The target is a bacterial carboxymuconolactone decarboxylase-like domain-containing protein.

Target sequence: MKDYFDNMDVIEENLKYFTTNHEEVYKAYERYGKLVHESGPLDQKICWLIKIALSTASQYPFALRTHILKALKSGCSKEEIEHAIMLVAPTAGFPKTMEGILILRKVMEEVG

Starting nanobody, numbered sequentially along its chain: EVQLVESGGGLVQAGGSLRLSCVASGIGAPLYDAAWYRQPPGNERDWVATIRLKKITYADSVKGRFTVSRDNAKNTLYLQMNSLEPEDTATYYCWDLIDPIWGQGTLVTVSS

Co-folded model of the target and the binder:
């Protein structure tokens, strides 16, 4: 079985490198993301569900995993997250949706 | 926003033990993926251990002596440090990997 997350230690090291050596850029990126989330009427749960659909459609498993965890922190249920992933299929294709469902299932097994 | 507060540092004799705590509040709780790093005097931050949901990994230099655990009900990450050596002297930092922020650190000094 493919382990989408075998490289997590390398990804962590790379994040440390970036946040250390490009601190101002990272702070601007973090602030920009916060401002986008706060700039309109959508609550934080909905913002994260939209980002889950985007990362599913982009086939970026690491970003999807991170967005799922942020959605859970914001109070989203597994069912809400799964629905957001399923909405990808008619627009961006069923194979991307199936990958997203698998990633959600793996995350929920480890959270639970 | 999210805040991380480390505690439990202090002065200890070689061979002794300490338990560090990292308490998360706000958006940073729960700590799904988090890490312990340490910064020896005059050096860069070195990786100590990472917890990603249920998976825990350790640096070779601390494996067998340090144990990470997490109490989700208290939003607290722990680092149990046993058989301390003078080389373990450092400021210990907690890092939220999902919402990348660092705590303020707690100083551990191990005397001969």
């Amino acid at each position: 079985m493919k382990d989408y997350f075998d490289n997590m230690d390398v990804i962590e090291e790379n994040l440390k490198y970036f946040t250390t050596n490009h601190e101002e850029v990272y702070k601007a990126y973090e602030r920009y993301g916060k401002l986008v989330h706060e700039s309109g009427p959508l609550d934080q749960k909905i913002c994260w569900l939209i980002k889950i659909a985007l990362s599913t459609a982009s086939q970026y498993p690491f970003a999807l995993r991170t967005h799922i965890l942020k959605a859970l922190k914001s109070g989203c249920s597994k069912e809400e997250i799964e629905h957001a992933i399923m909405l990808v299929a008619p627009t961006a294709g069923f194979p991307k949706t199936m990958e997203g469902i698998l990633i959600l299932r793996k995350v929920m097994e480890e959270v639970g | 926003e999210v805040q991380l507060v480390e505690s439990g540092g202090g002065l200890v004799q070689a061979g002794g033990s300490l338990r560090l705590s990292c308490v998360a509040s706000g958006i940073g709780a729960p700590l799904y993926d988090a890490a312990w790093y340490r910064q020896p005097p005059g050096n860069e931050r070195d990786w100590v251990a990472t917890i990603r949901l249920k998976k825990i990994t350790y640096a070779d230099s601390v494996k067998g002596r340090f144990t990470v655990s997490r109490d989700n009900a208290k939003n607290t990450l722990y680092l149990q440090m046993n058989s301390l050596e003078p080389e373990d002297t450092a400021t210990y930092y907690c890092w939220d990997l999902i919402d990348p922020i660092w705590g303020q650190g707690t100083l551990v000094t191990v005397s001969s």

All structures and outcomes described here are computed from models of the binding interface, not measured.

The first design takes the starting nanobody as its template and makes the change K54R in CDR2, where Lys54 rests against the target's Glu110. Predicted binding is essentially unchanged. Arg54 keeps that contact and adds a hydrogen bond to the Glu110 backbone, so either long, positive side chain seems to serve. The template, which is replaced only when a design improves on it, keeps its lysine.

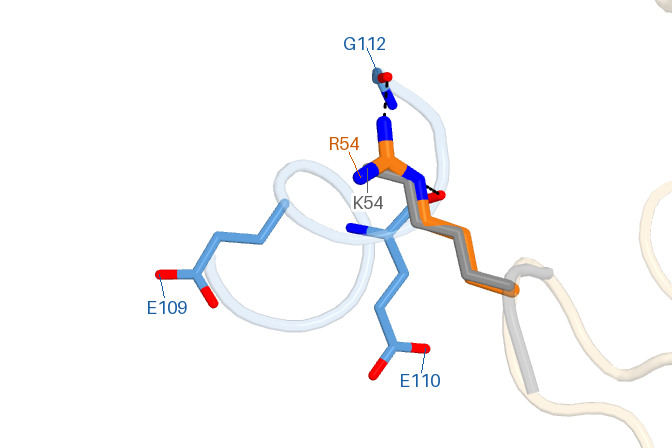
K54R beside target Glu109, Glu110 and Gly112, with the old side chain gray, the new one orange and target residues blue. In every panel, a dashed line is a polar contact in that particular model; some don't hold up in repeat predictions, and the text doesn't count them.

Next door, Leu53 lies against Val107, Glu110 and Val111 of the target. With L53D, the modelled interaction gets far weaker, and no reliable binding pose emerges. Aspartate probably fits badly because it brings a negative charge to nonpolar valines and a glutamate of the same charge. Leu53 stays.

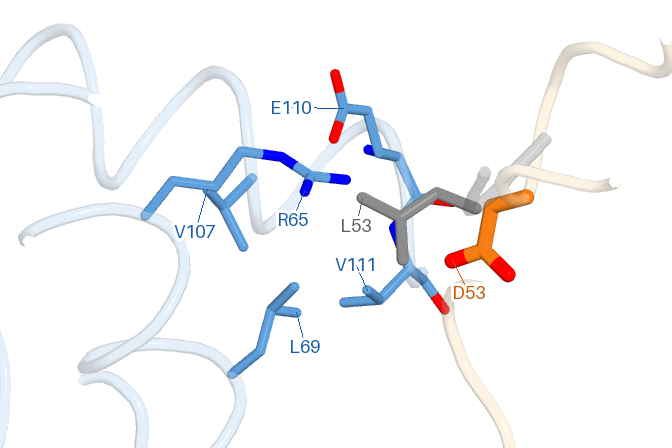
L53D among target Arg65, Leu69, Val107, Glu110 and Val111.

In CDR1, P30L replaces a proline that only grazes the target's Lys73. The predicted effect is neutral. Leu30 leans on Lys73 and forms a backbone hydrogen bond with it, but these added contacts bring no evident benefit, and the change is not kept.

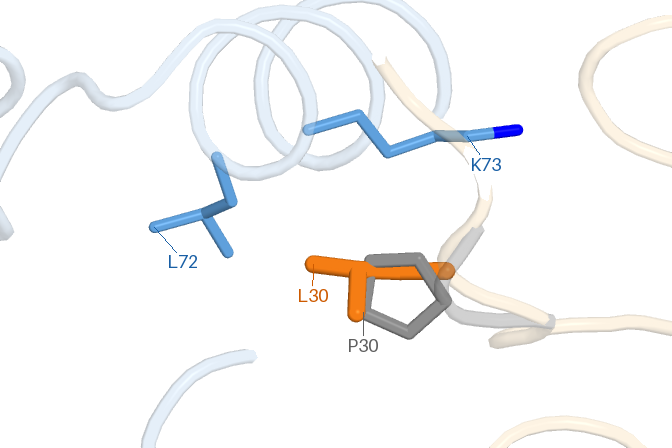
P30L next to target Leu72 and Lys73.

The next design combines R52I in CDR2 with P100M in CDR3. Arg52 forms a salt bridge with the target's Glu12, touches Met8 and hydrogen-bonds to its backbone, while Pro100 meets target Leu15 and Tyr26. The pair underperforms in silico and is dropped. Ile52 retains only the Met8 packing and Met100 only Tyr26, although the binder's Pro30 gains a backbone hydrogen bond to target Lys73. Losing arginine's polar contacts is a plausible cause, but neither change is tested alone.

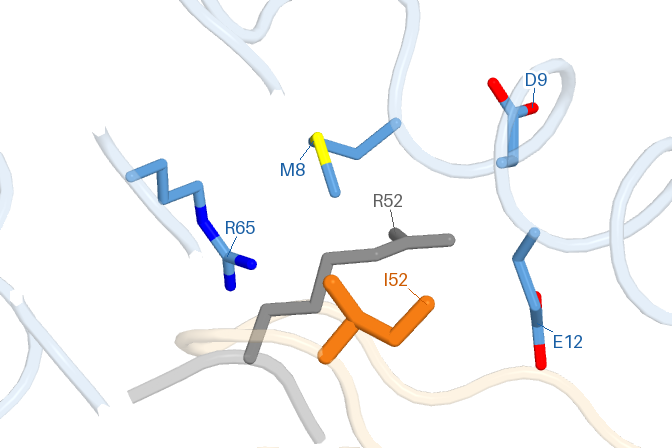
R52I with target Met8, Asp9, Glu12 and Arg65.

L53F and I98M alter two hydrophobic contacts together: Leu53 on the target's Val107, Glu110 and Val111, and Ile98 of CDR3 on its Leu69, Lys70 and Lys73. Predicted binding is much weaker, with no dependable pose from which to read contacts. Both replacements are nonpolar, which suggests that shape matters at one or both sites. The template stands.

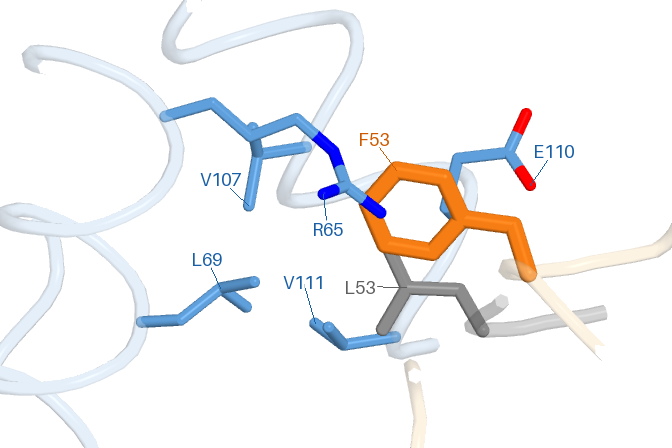
L53F among target Arg65, Leu69, Val107, Glu110 and Val111.

Tyr32 in CDR1 spreads across the target's Leu69, Leu72, Lys73 and Val111, and Y32L exchanges its ring for a branched chain. This design is inferior by the score. Leu32 still reaches Leu69 and Lys73 but loses Leu72 and Val111. The broad ring appears to cover this patch better, and tyrosine is retained.

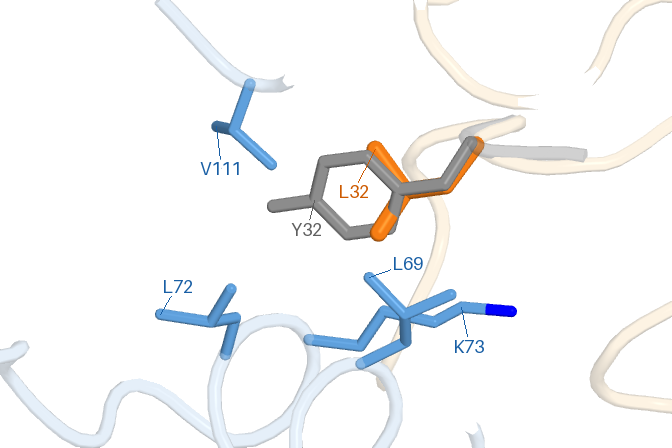
Y32L facing target Leu69, Leu72, Lys73 and Val111.

T50H and R52K change CDR2 residues that share the target's Glu12. Thr50 touches it and hydrogen-bonds to it, while Arg52 pairs with its charge and also holds target Met8. The modelled interaction gets weaker, so neither is adopted. His50 preserves threonine's contacts, but Lys52 leaves Met8 and Glu12 for a salt bridge with target Asp9. Positive charge alone may not replace arginine's flat, hydrogen-bonding tip, though histidine could also contribute to the loss.

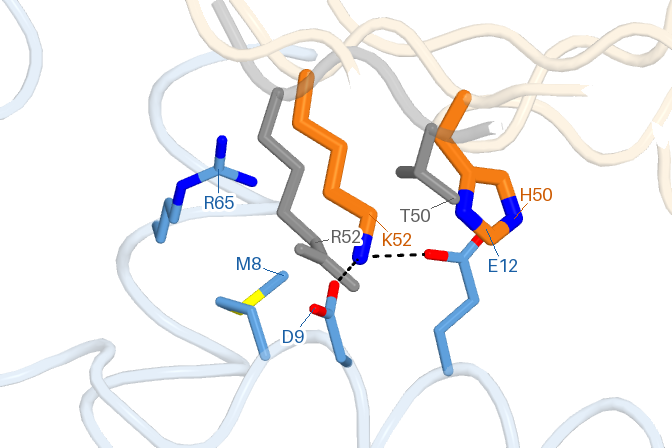
R52K and T50H with target Met8, Asp9, Glu12 and Arg65.

Another CDR2 pair, T50R and K54H, replaces the threonine bonded to target Glu12 and the lysine lying on target Glu110. The predicted effect is negative. Arg50 forms salt bridges with the target's Asp9, Glu12 and Glu13, and His54 shifts to its Val111, touching it and bonding to its backbone. Elsewhere, binder Trp102 gains a hydrogen bond to target Thr19, while binder Ile98 loses target Lys73. These largely attractive contacts do not explain the outcome, and the template is unchanged.

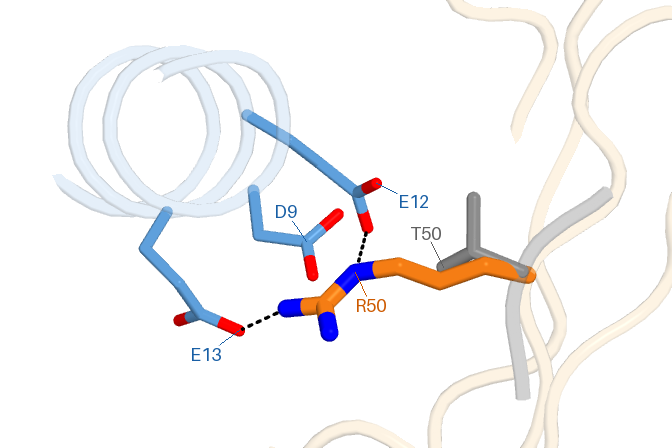
T50R near target Asp9, Glu12 and Glu13.

L53G removes the side chain that meets the target's Val107, Glu110 and Val111. Predicted binding is weaker. Gly53 makes only glancing contact with target Arg65 and Glu110, so leucine's nonpolar bulk probably contributes, and it stays. The loss is smaller than with aspartate, suggesting that a gap costs less here than a misplaced charge.

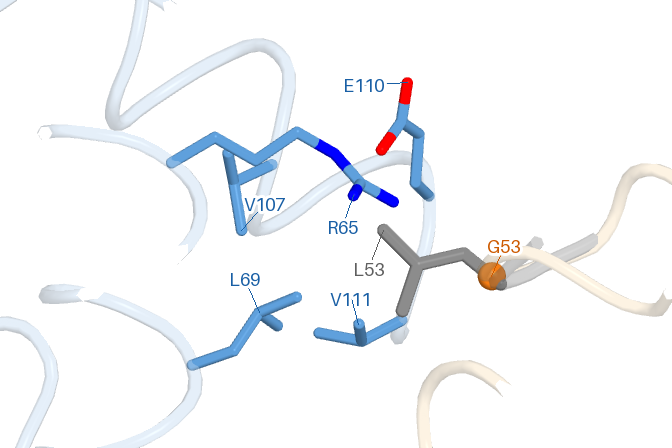
L53G among target Arg65, Leu69, Val107, Glu110 and Val111.

In CDR3, D96T accompanies I98F. Asp96 forms a salt bridge with the target's Lys73, and Ile98 sits against its Leu69, Lys70 and Lys73. The design is far inferior by the score, yields no trustworthy pose and is set aside. Removing a charge partner, forcing a ring against the helix, or both could be responsible.

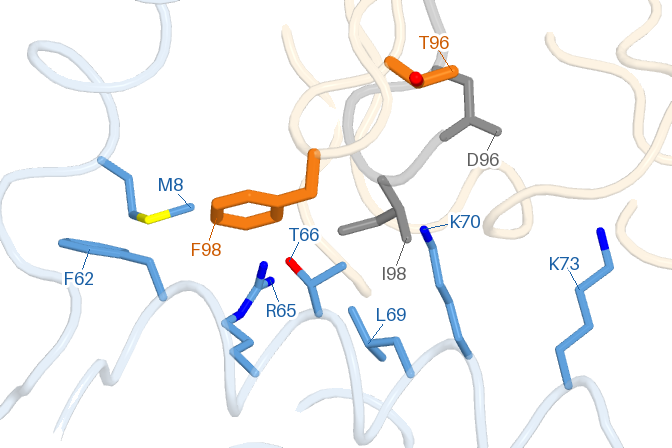
I98F and D96T with target residues including Thr66, Leu69, Lys70 and Lys73.

D33Y and R52H replace Asp33 of CDR1, which pairs with the target's Arg65, and Arg52, which engages its Glu12 and Met8. Together they underperform severely in silico and are discarded. The nanobody cannot be placed with confidence, so its new contacts are unknown. Neutral tyrosine and mostly uncharged histidine would both be expected to give up salt bridges, but their effects cannot be separated.

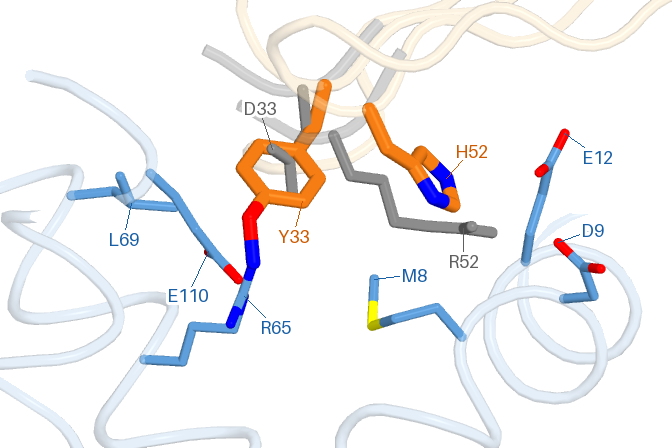
R52H and D33Y with target residues including Met8, Glu12 and Arg65.

R52D, made alone, reverses the charge of the residue holding target Met8 and Glu12. The predicted effect is strongly negative, again without a settled pose. Aspartate is short and is probably repelled by the target's Glu12 and nearby Asp9. Arg52 remains, and its apparent importance agrees with the paired designs that replace it.

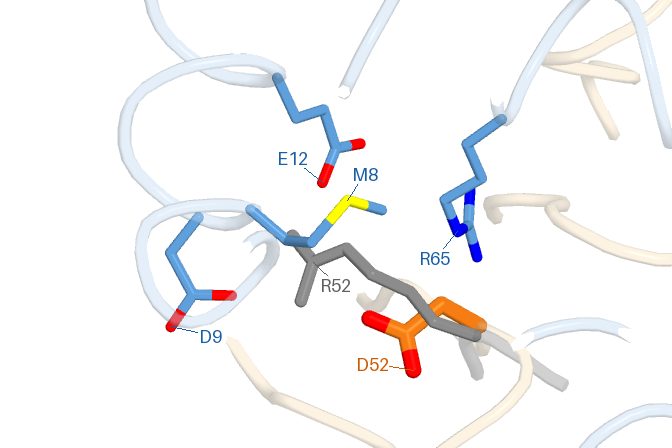
R52D with target Met8, Asp9, Glu12 and Arg65.

A29K changes a CDR1 alanine that brushes target Lys73, while L53M changes the leucine on target Val107, Glu110 and Val111. The modelled interaction gets weaker, and neither is carried forward. Lys29 still scarcely reaches Lys73, and Met53 keeps leucine's partners while adding target Leu69. The contacts offer no clear explanation, though methionine's flexibility or the nearness of like charges might carry a cost.

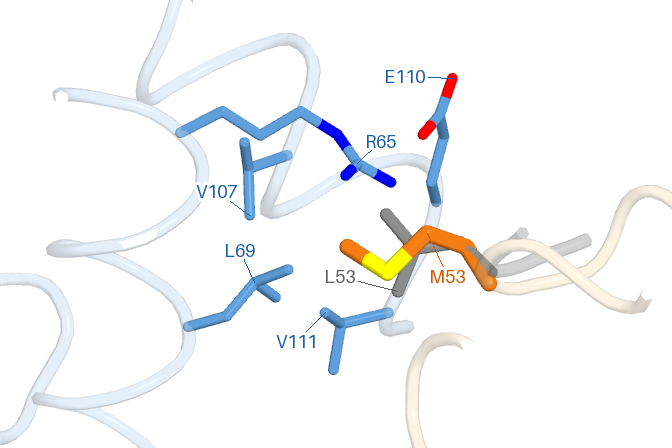
L53M among target Arg65, Leu69, Val107, Glu110 and Val111.

K55R is paired with P100K. Lys55 in CDR2 has no stable partner, and Pro100 rests on the target's Leu15 and Tyr26. Predicted binding is stronger, and this design becomes the template. Arg55 hydrogen-bonds to the backbone of target Phe5, Lys100 lightly touches target Tyr26 and Glu30, and binder Pro30 gains a backbone hydrogen bond to target Lys73. In the binder's framework, Tyr37 lets go of target Glu12 and Lys16, and Arg45 also releases Lys16. The nanobody seems to settle differently, perhaps helped by a positive charge near Glu30, but neither change can be credited alone.

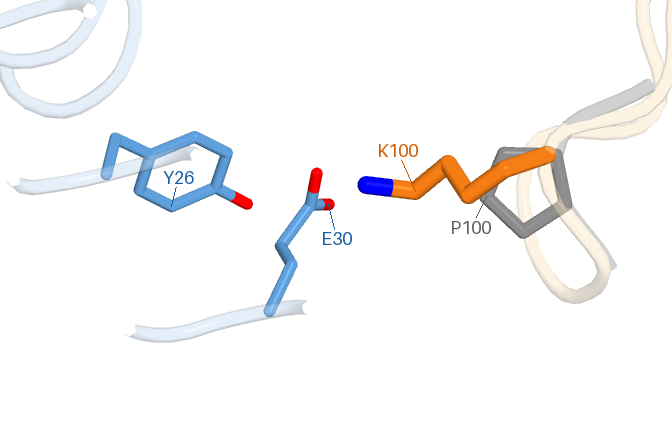
P100K near target Tyr26 and Glu30, with the old binder laid onto the new pose.

On this template, G28L and Y32E alter CDR1. Gly28 makes a backbone hydrogen bond to the target's Lys73, and Tyr32 covers its Leu69, Leu72, Lys73 and Val111. The modelled interaction gets much weaker, with no convincing pose, and both changes are dropped. Glutamate probably suits this largely nonpolar patch poorly, although losing glycine's backbone freedom may also matter.

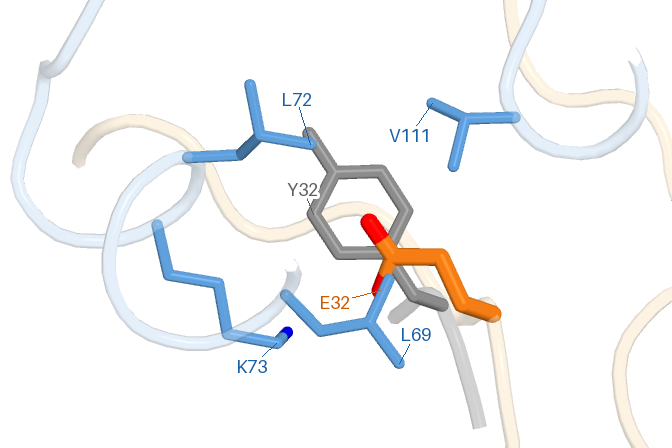
Y32E facing target Leu69, Leu72, Lys73 and Val111.

I98L moves the branch point of a side chain that contacts target Leu69, Lys70 and Lys73, at a position with a backbone hydrogen bond to Lys70. The design outperforms the template in silico and replaces it. Leu98 keeps the hydrogen bond and its contacts with Leu69 and Lys73, but no longer presses against Lys70. No new contact accounts for the gain, so leucine may simply fit the helix surface more comfortably.

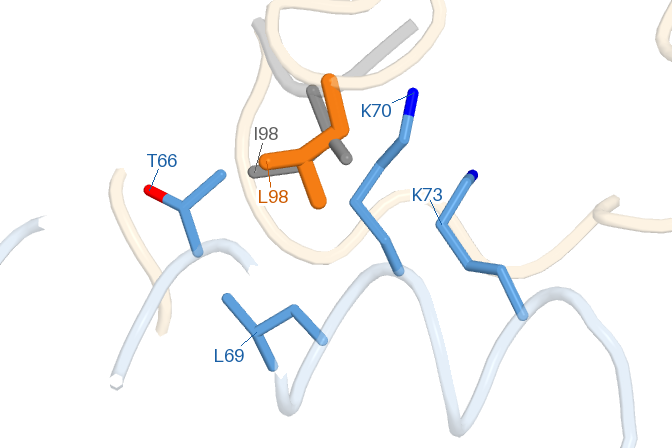
I98L against target Thr66, Leu69, Lys70 and Lys73.

P30L now comes with L98I. Pro30 has a backbone hydrogen bond to target Lys73, while Leu98 touches target Leu69 and Lys73 and bonds to Lys70. By the score, the result is inferior. Leu30 adds packing against Lys73 and Ile98 regains it against Lys70, with the hydrogen bonds intact. Since P30L alone is neutral on the starting nanobody and I98L alone is favorable, the return to isoleucine is the likelier cause. The template keeps Pro30 and Leu98.

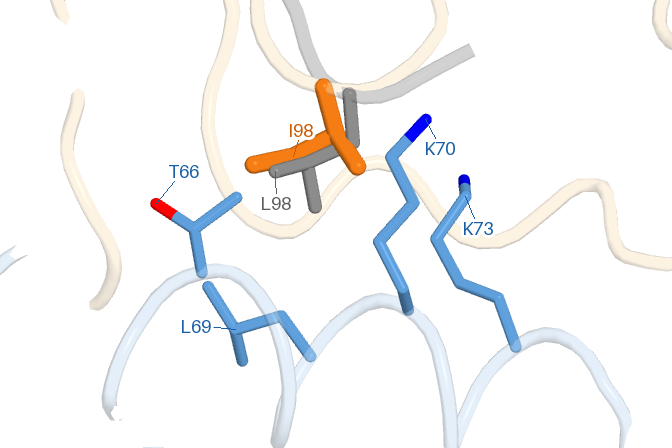
L98I against target Thr66, Leu69, Lys70 and Lys73.

L97M changes a CDR3 leucine that touches target Glu12 in the starting complex but has no lasting contact in the template. Predicted binding stays about the same. Met97 only skims Glu12, suggesting that this position now contributes little, and leucine is kept.

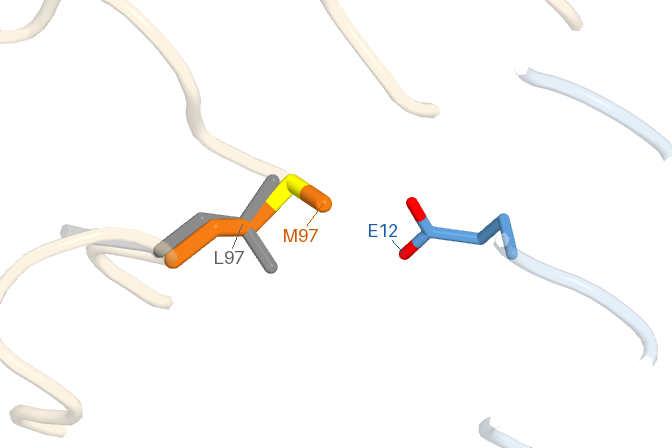
L97M near target Glu12.

G28Y and R55G replace Gly28, with its backbone hydrogen bond to target Lys73, and Arg55, which in the current template forms a salt bridge with target Asp9. The predicted effect is large and negative. Tyr28 keeps the hydrogen bond and adds contact with target Lys73 and Ser74, whereas Gly55 has no steady partner. The lost salt bridge may be responsible, but both designs that replace Gly28 fare very poorly, so either change could matter.

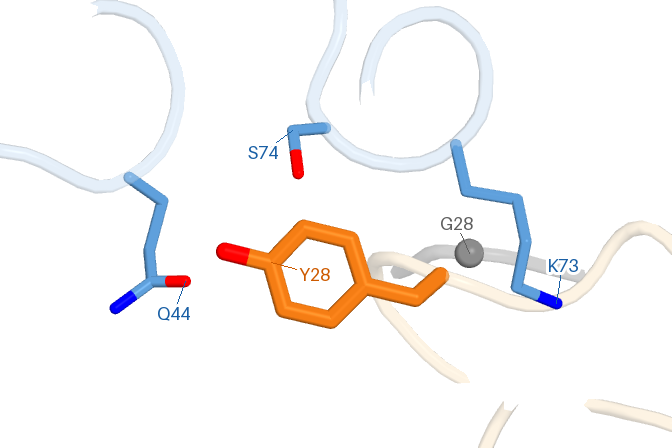
G28Y with target Gln44, Lys73 and Ser74.

The best design overall is the template carrying K55R, I98L and P100K. Its predicted binding is far stronger than that of the starting nanobody, although confidence in the modelled interface is only moderate.

Its sequence: EVQLVESGGGLVQAGGSLRLSCVASGIGAPLYDAAWYRQPPGNERDWVATIRLKRITYADSVKGRFTVSRDNAKNTLYLQMNSLEPEDTATYYCWDLLDKIWGQGTLVTVSS

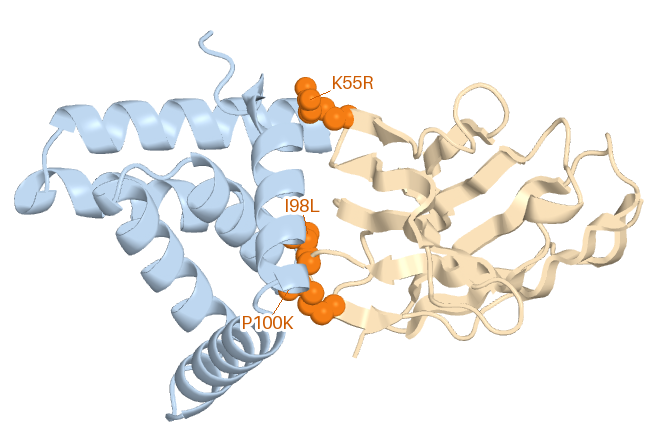
The whole complex, with the target pale blue, the binder pale orange and the side chains from K55R, I98L and P100K as orange spheres.

Against this target, the predictions favor a binder that covers the helical surface around the target's Leu69, Leu72, Lys73 and Val111 with well-fitted, largely nonpolar side chains. Single changes support a broad tyrosine ring at binder position 32 and leucine at positions 53 and 98. Shape appears to count even at equal size, since leucine is preferred to isoleucine at 98.

Around this patch, the models favor complementary charges. The binder's Arg52 pairs with target Glu12 and lies against Met8, and every design that replaces it does worse. Binder Arg55 and Lys100, whose benefit is seen only together, pair with target Asp9 and Glu30 in the best design. Acidic residues meet the target's basic ones: binder Asp33 pairs with Arg65, Asp96 with Lys73, and Asp99 with Lys70 and Lys73, though none is tested alone. The binder's Gly28 and Pro30 add backbone hydrogen bonds to target Lys73, and positions 30, 54 and 97 tolerate the single changes tried.

The predictions argue against negative charge at binder positions 52 and 53 and against smaller side chains at 32 and 53. Paired changes suggest, less firmly, avoiding glutamate at 32, aromatic rings at 53 and 98, and bulk at 28. They also favor fit over added contacts, since several designs touch more of the target without any gain in predicted binding.